# Reading mutations in a minibinder against Stage II sporulation protein E

The target, Stage II sporulation protein E from the Terrabacteria group (possibly a single domain): MNTDDKIKNLLIFSGTPSDSSEDFEYAEFFKNFVGKKIICGGSTASYISRELKIPIKMPNAKMSIDGLPPSFVMDGVNLVTEGVLTLSKAVEYLKTERVIGIDNPAGKLVEFLIDSDFISFVVGTGLNMNKINVLKLKSRKEIIDEIVLILQKKYSKKVSVQYIQ

The starting 66-residue minibinder: MLTIEEAVEILIEEGDFQNEEVQEVLKEHPEEVIELVIKKLKEQGNEGLAYNASQLIKFYVKRLKQ

The predicted pose of the binder on its target:
């Protein structure tokens, strides 16, 4: 009798719905999801926080680690990170198989990904980005597409992806 | 066009919403797919996965019909 026989589910929200009238329905799903839950993106955290009335808290240590923005805390959420920079670093870690013991937000994200059996991404695809950074960064969609492919091909994960507009 | 059972097997085993043949079945028979996914996952003792999958499929179907 081994508790490891249970399927480990992970939900990742990154990006916002383009139609804000849907925010509550997605937030309710996030709340009720059976498994571990991650938010990647400040705007995503903001609407979930607003709809569920769960405050976003800064941890006492606010230091950037390895050039990544700090993670945040929300009750009932396993990890709250910045979006594109953190996801991009996670791609690098997954490609080079540096997937355990890295003490930064991307390392924590990768540990959750590797520990899970079924991973569901719900991804906003809008262009709501800071104009200063847009020219040099892959889009959220491109980065997540790359993560999904790596998880499926290299790590044999079962991955569900939905892009919302 | 895949049968409803074939589409459900792909969704349960692979989670691939981008499969065009599965999308065709979801457009035509969304309630039947959802019901069968729930049934099969509950039979496997995966009630949490049944809830998760049913909601993901409902959102996806909503988007296919827009």
């Amino acid at each position: 009798m081994n508790t490891d026989d249970k399927i480990k589910n992970l939900l990742i929200f990154s990006g916002t719905p383009s139609d804000s009238s849907e925010d509550f329905e997605y937030a309710e799903f996030f709340k009720n999801f059976v498994g571990k839950k991650i938010i990647c993106g400040g705007s995503t955290a903001s609407y979930i926080s607003r709809e569920l009335k769960i405050p976003i808290k800064m941890p006492n240590a606010k230091m950037s680690i390895d050039g990544l923005p700090p993670s945040f805390v929300m009750d009932g959420v396993n990890l709250v990170t910045e979006g594109v920079l953190t996801l991009s670093k996670a791609v690098e870690y997954l490609k080079t198989e540096r997937v355990i013991g890295i003490d930064n937000p991307a390392g924590k994200l990768v540990e959750f990904l590797i520990d899970s059996d079924f991973i569901s991404f719900v991804v906003g695809t809008g262009l709501n980005m800071n104009k200063i950074n847009v020219l040099k960064l892959k889009s959220r969609k491109e980065i997540i597409d790359e993560i999904v492919l790596i998880l499926q091909k290299k790590y044999s994960k079962k991955v569900s992806v939905q892009y919302i507009q | 066009m895949l049968t409803i059972e074939e589409a459900v097997e792909i969704l349960i085993e692979e989670g691939d919403f981008q499969n065009e043949e599965v999308q065709e079945v979801l457009k035509e028979h969304p309630e039947e797919v959802i019901e069968l996914v729930i049934k099969k996952l509950k039979e496997q003792g995966n009630e949490g996965l049944a809830y998760n999958a049913s909601q993901l499929i409902k959102f996806y179907v909503k988007r296919l019909k827009q």

The binder's fourth helix lies across the target's Tyr26, Phe29, Phe33 and Phe118, with its far end beside the acidic Glu22 and Glu25. The binder's first helix and the following loop meet a target strand at Lys158 and Ser160. Every structure and binding effect here is computed, and none is measured.

Each variant mutates the parent sequence, meaning the best binder so far.

## 1. Positions 56 and 63

Do p.Leu56Ala and p.Arg63Glu make a better binder? No, a far worse one is predicted. In the parent's fourth helix, Leu56 rests on target Phe29, while Arg63 pairs with target Glu22 and hydrogen-bonds to Tyr26. The variant has no reliable docked arrangement. Lost hydrophobic bulk and reversed charge could both contribute.

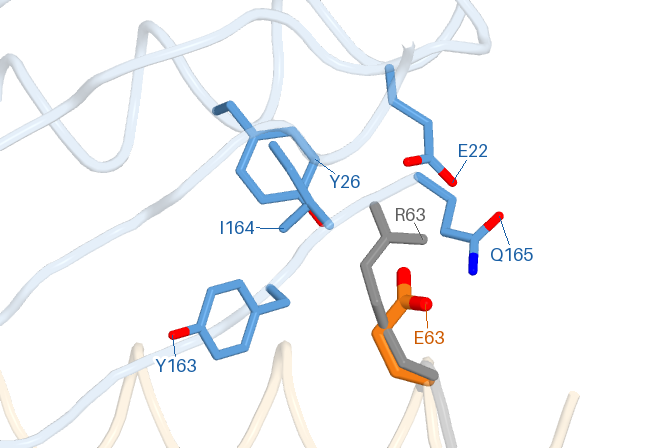
The p.Arg63Glu site near target Glu22, Tyr26 and Ile164, with the old side chain gray, the new one orange and target residues blue. These views use one predicted model apiece and draw its polar contacts as dashes; the text goes by what most predictions agree on, which may be fewer bonds.

## 2. Positions 49 and 52

Do p.Leu49Asn and p.Asn52Ile impair binding? Yes, predicted binding is severely impaired. In the same helix, Leu49 covers target Phe118, and Asn52 lies against target Phe33 and Val34, hydrogen-bonding to the latter's backbone. The variant cannot be placed with confidence. Asparagine probably suits the aromatic patch poorly, and isoleucine's side chain cannot hydrogen-bond.

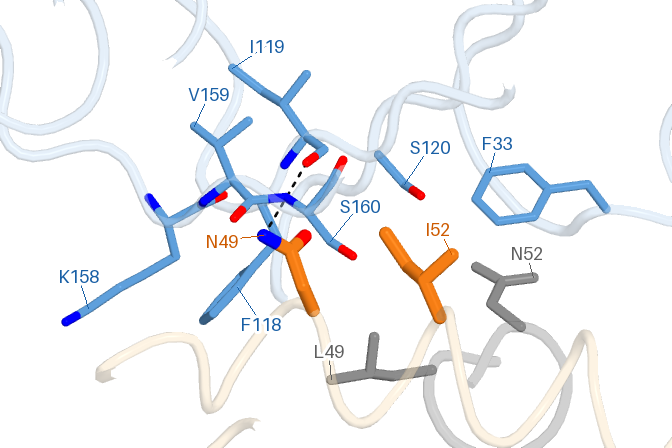
The p.Leu49Asn and p.Asn52Ile sites with target Phe33 and Phe118.

## 3. Positions 15 and 46

Do p.Gly15Ala and p.Asn46Leu reduce affinity? No, predicted affinity increases. Both loop positions previously only graze the target. Now Ala15 settles against target Ser160 and Leu46 against target Ile7. Added nonpolar surface plausibly fills gaps, though neither mutation can take sole credit. Both enter the parent sequence.

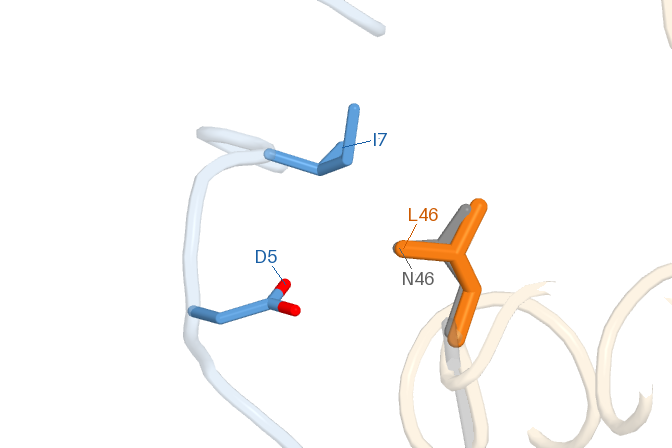
The p.Asn46Leu site beside target Asp5 and Ile7.

## 4. Positions 55 and 63

Is it true that p.Gln55Trp with p.Arg63Glu would impair recognition? True, modelled recognition suffers. Binder Trp55 keeps glutamine's contact with target Phe29 and also reaches Glu25. However, Glu63 faces target Glu22 with a like charge where arginine makes a salt bridge, and binder Leu56 loses its backbone hydrogen bond to target Gln162. Repulsion is a likely contributor.

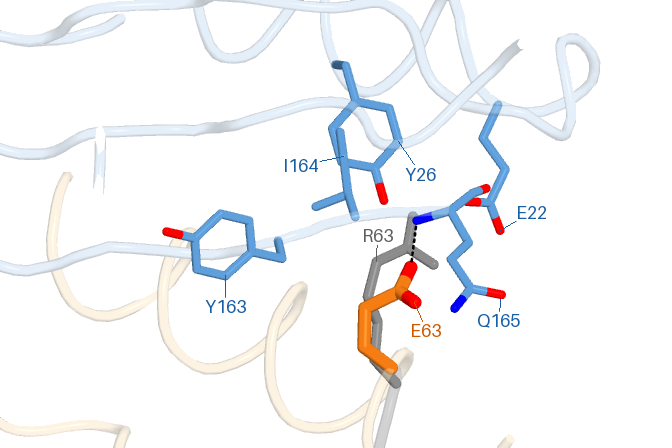
The p.Arg63Glu site with target Glu22, Tyr26 and Ile164.

## 5. Position 63

Will the target be bound less tightly after p.Arg63Glu alone? Yes, less tightly, the prediction says. Glu63 touches target Ile164 and Gln165 and hydrogen-bonds to the Gln165 backbone, but gives up arginine's bonds to Glu22 and Tyr26. This mutation is costly by itself, probably because it sets one acid beside another.

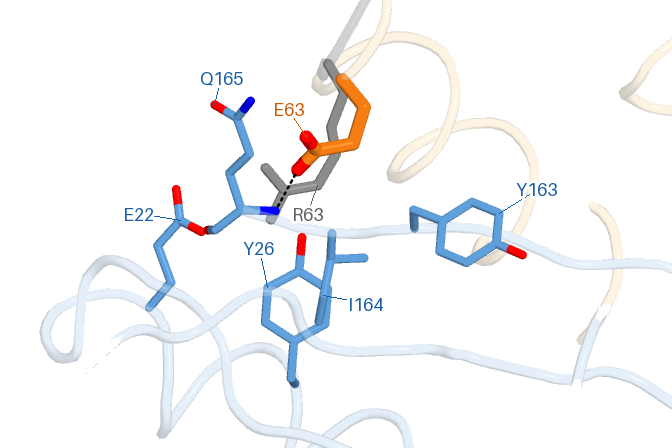
The p.Arg63Glu site among target Glu22, Tyr26, Ile164 and Gln165.

## 6. Positions 51 and 53

Do p.Tyr51Phe and p.Ala53Ile make a better binder? Yes, by prediction they do. In the fourth helix, Phe51 keeps tyrosine's contact with target Asn32 and adds Val34. Ile53 reaches target Phe118, with which alanine has no steady contact. Binder Ala15 also gains target Lys158 and Val159, and binder Gln18 gains Val161. Fuller hydrophobic coverage may explain the pair's benefit, and both join the parent sequence.

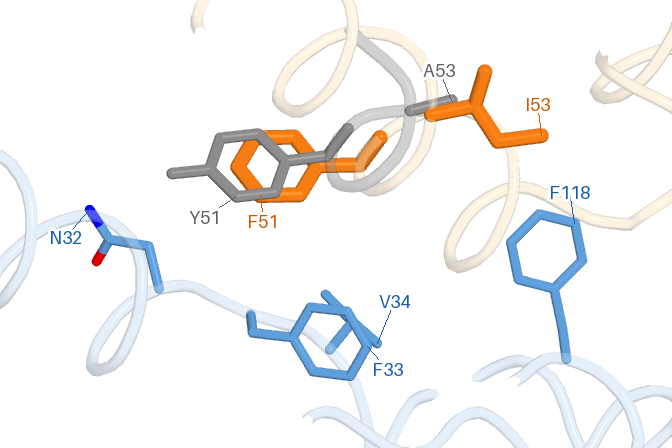
The p.Tyr51Phe and p.Ala53Ile sites with target Asn32, Val34 and Phe118.

## 7. Position 55

Does p.Gln55Phe impair binding? Yes, computed binding is impaired. Binder Phe55 lies against target Phe29 just as glutamine does, so the contacts leave the loss unexplained. Bringing two aromatic rings together does not guarantee a gain.

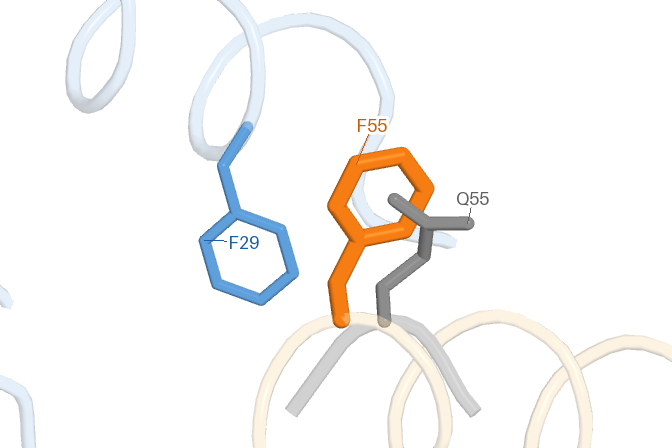
The p.Gln55Phe site beside target Phe29.

## 8. Positions 11 and 47

Do p.Leu11Phe and p.Glu47Arg reduce affinity? Yes, predicted affinity decreases. In the first helix, Phe11 loses leucine's faint touch on target Phe118. In the fourth, position 47 gains a backbone hydrogen bond to target Asp5. Despite some new packing elsewhere, binder Ala15 leaves target Lys158 and Val159, and binder Gln18 loses its hydrogen bond to Val161. That loosened loop may outweigh the gains.

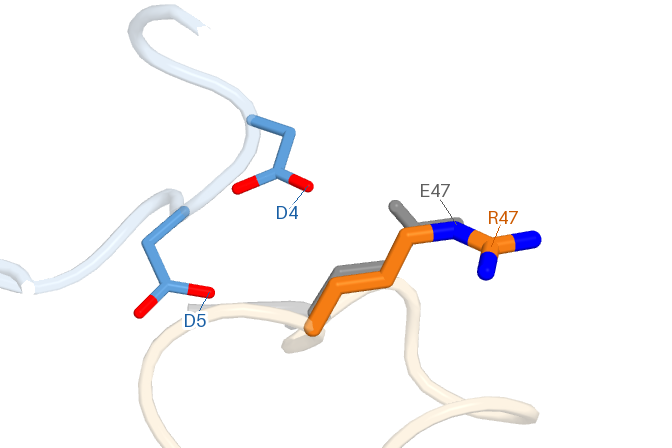
The p.Glu47Arg site near target Asp4 and Asp5.

## 9. Positions 62 and 63

Is it true that p.Lys62Arg with p.Arg63Lys would impair recognition? Not true; modelled recognition stays about steady. Binder Arg62 preserves the salt bridge to target Glu25. In the current parent, Arg63 contacts target Gln162 and Ile164, whereas Lys63 pairs with Glu22. Either basic side chain seems to suit this acidic edge. The parent sequence stands.

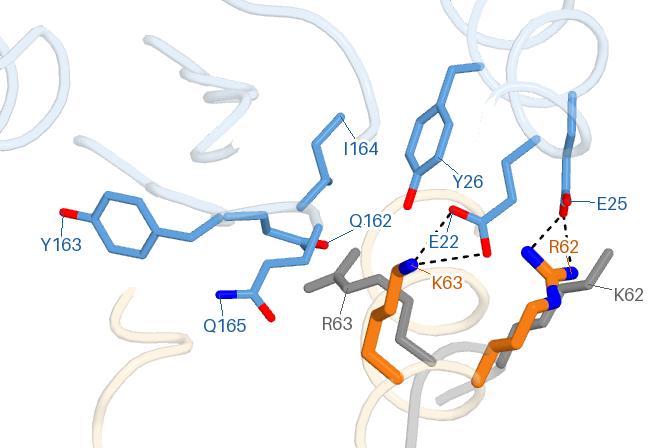
The p.Lys62Arg and p.Arg63Lys sites with target Glu22, Glu25, Gln162 and Ile164.

## 10. Positions 17 and 44

Will the target be bound less tightly after p.Phe17Leu and p.Gln44His? Yes, a looser hold is predicted. Loop residue 17 shifts from target Ser160 to Gln162, and His44, in the third helix, loses glutamine's light contact with target Lys6. Binder Glu13 also loses its salt bridge to target Lys158, and binder Ala15 some packing. The phenyl ring may help seat this loop.

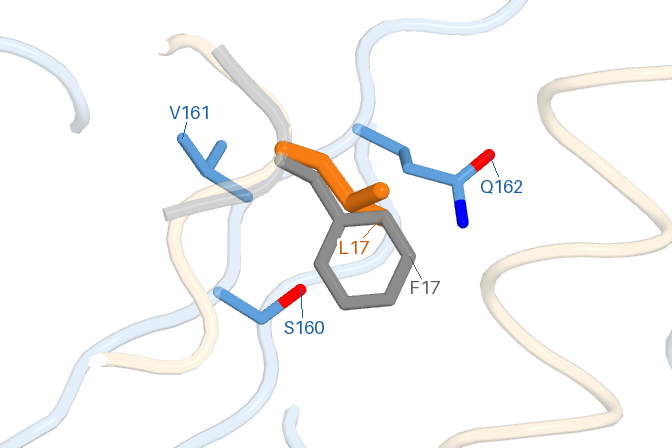
The p.Phe17Leu site along target Ser160, Val161 and Gln162.

## 11. Positions 17 and 59

Do p.Phe17His and p.Phe59Trp make a better binder? No, the computed result is much worse. Binder His17 trades packing on target Ser160 for a hydrogen bond. In the fourth helix, Trp59 keeps target Tyr26 and Phe29, adds Val122 and a hydrogen bond to Glu25, but loses Ile164. Binder Ala15, Gln18 and Arg63 also shed contacts. New polar bonds apparently fail to repay the disturbed packing.

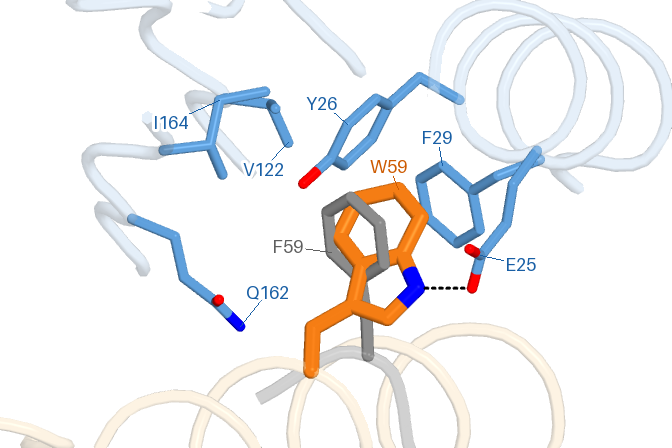
The p.Phe59Trp site among target Glu25, Tyr26, Phe29, Val122 and Ile164.

## 12. Position 60

Does p.Tyr60Val impair binding? No, it improves predicted binding. Both side chains only brush target Gln162, so the effect is probably indirect. The backbones of binder Gly48 and Leu49 gain hydrogen bonds to target Asp4, binder Leu56 exchanges its hydrogen bond to Gln162 for packing, and binder Gln18 stops packing on Val161. Removing the large ring may let the fourth helix settle differently. The parent sequence takes Val60.

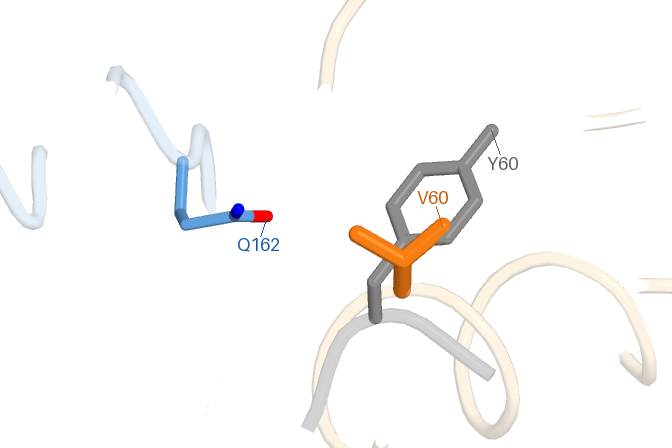
The p.Tyr60Val site beside target Gln162.

## 13. Positions 12 and 44

Do p.Ile12Met and p.Gln44Ile reduce affinity? Yes, predicted affinity falls sharply. In the first helix, Ile12 skims target Phe118 and Lys158, and Met12 only the latter. The parent's Gln44 now makes a backbone hydrogen bond with target Lys6, which Ile44 loses, while binder Leu49 loses its bond to Asp4. Weaker anchoring here is plausible, though either mutation could be responsible.

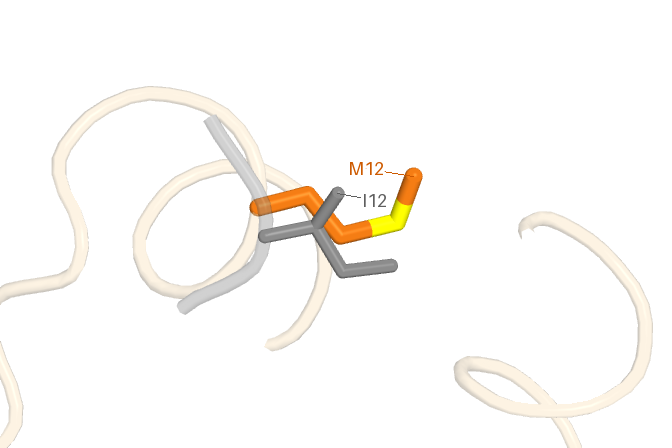
The p.Ile12Met site, with no target residue near enough to be drawn.

## 14. Positions 59 and 66

Is it true that p.Phe59Tyr with p.Gln66Tyr would impair recognition? True, poorer recognition is expected. Binder Tyr59 hydrogen-bonds to target Tyr26 and reaches Ile164, but leaves Val122 and Gln162. At the binder's tail, Tyr66 loses glutamine's marginal contact with target Glu22. As with tryptophan, a polar group at 59 may displace the ring, although neither change is tested alone.

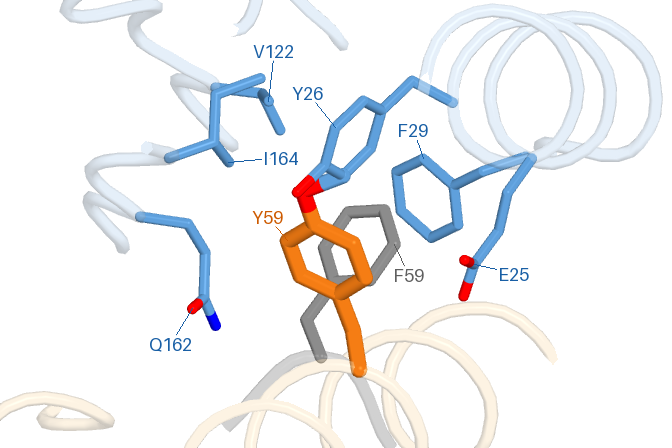
The p.Phe59Tyr site with target Tyr26, Val122, Gln162 and Ile164.

## 15. Position 46

Will the target be bound less tightly after p.Leu46Ile? Yes, far less tightly in the prediction. Binder Leu46 nestles against target Lys6 and Ile7, while the isoleucine variant yields no trustworthy complex. Isoleucine is equally hydrophobic but branches next to the backbone, which this loop may not accommodate.

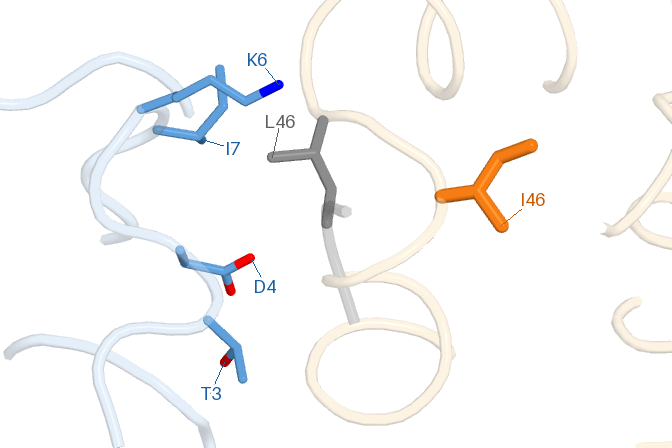
The p.Leu46Ile variant overlaid on the parent's pose, near target Lys6 and Ile7.

## 16. Position 46

Does p.Leu46Lys make a better binder? No, it is predicted to be about the same. Binder Lys46 still lies against target Ile7. The binder's backbone bonds to target Asp4 give way to one from Gly48 to Asp5, and binder Phe59 leaves Val122. Lysine's unbranched stem can apparently stand in for leucine, suggesting that shape matters more than charge here. The parent keeps Leu46.

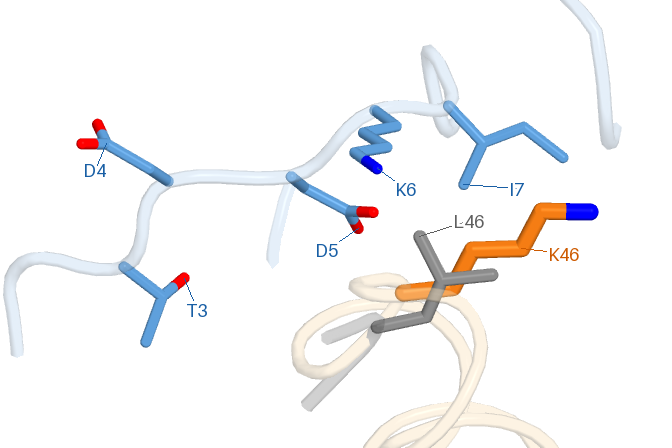
The p.Leu46Lys site with target Asp4, Asp5, Lys6 and Ile7.

## 17. Position 15

Does p.Ala15Leu impair binding? Yes, modelled binding is greatly impaired. Like alanine, Leu15 touches target Phe118, Lys158, Val159 and Ser160, but its neighbours suffer. Binder Glu13 loses its salt bridge to target Lys158, binder Phe17 leaves Ser160, and binder Gln18 leaves Tyr163. The larger side chain probably props the loop away from the strand.

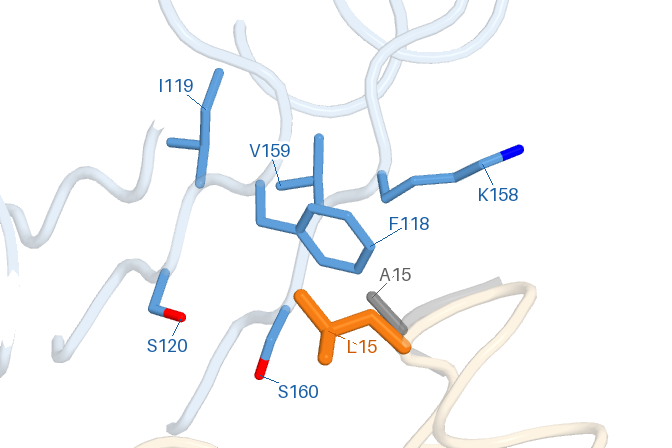
The p.Ala15Leu site against target Phe118, Lys158, Val159 and Ser160.

## 18. Positions 12 and 62

Do p.Ile12Phe and p.Lys62His reduce affinity? Yes, predicted affinity drops steeply, and no dependable pose emerges. Binder Ile12 has only slight target contact, so a ring there might disturb the binder's own packing. Histidine, shorter and mostly neutral, is unlikely to replace Lys62's salt bridge to target Glu25. The two effects cannot be separated.

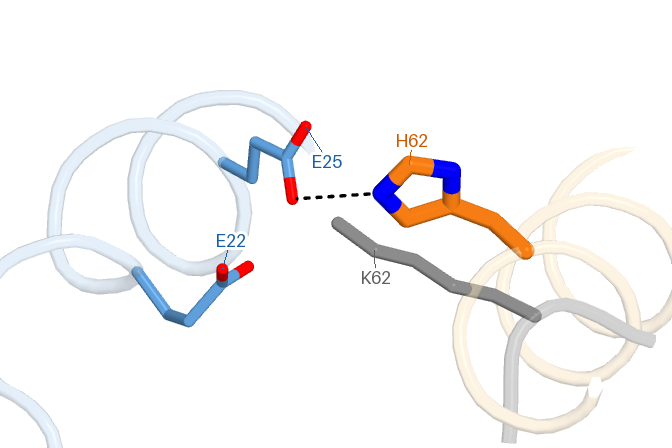
The p.Lys62His site near target Glu22 and Glu25.

## What this target wants from a binder

The best design is variant 12, carrying p.Gly15Ala, p.Asn46Leu, p.Tyr51Phe, p.Ala53Ile and p.Tyr60Val. Its interface is confidently modelled, and it is predicted to bind far better than the start.

Its sequence: MLTIEEAVEILIEEADFQNEEVQEVLKEHPEEVIELVIKKLKEQGLEGLAFNISQLIKFVVKRLKQ

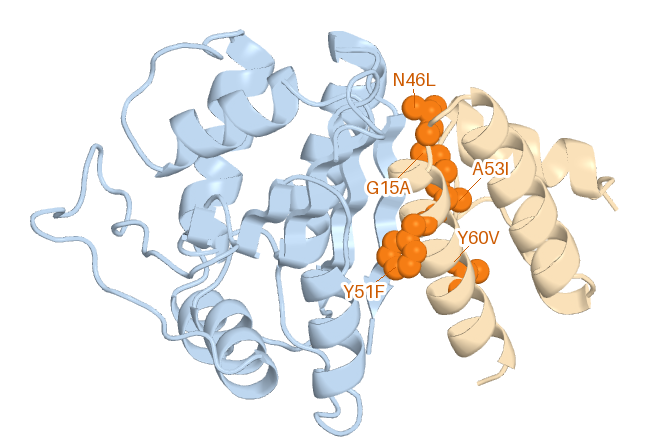
The final complex, with the target pale blue, the binder pale orange and side chains that differ from the start as orange spheres.

The predictions favor a largely hydrophobic fourth helix on the binder: Leu49 and Ile53 on target Phe118, Phe51 by Val34, Leu56 on Phe29, and Phe59 on Tyr26 and Val122. Within it, they favor keeping Asn52 for its hydrogen bond to target Val34, Gln55 against Phe29, a modest valine at 60, and lysine or arginine at 62 and 63 by the target's glutamates.

In and around the binder's loops, they favor a small Ala15 flanked by Glu13 and Phe17 along the target strand, Gln44 by target Lys6, and leucine or lysine at 46 against Ile7.

They disfavor glutamate at binder position 63, phenylalanine at 55, leucine at 15 and isoleucine at 46, each costly alone. Replacing binder Ile12, Phe17 or Phe59 also looks risky, though that evidence comes only from paired mutations.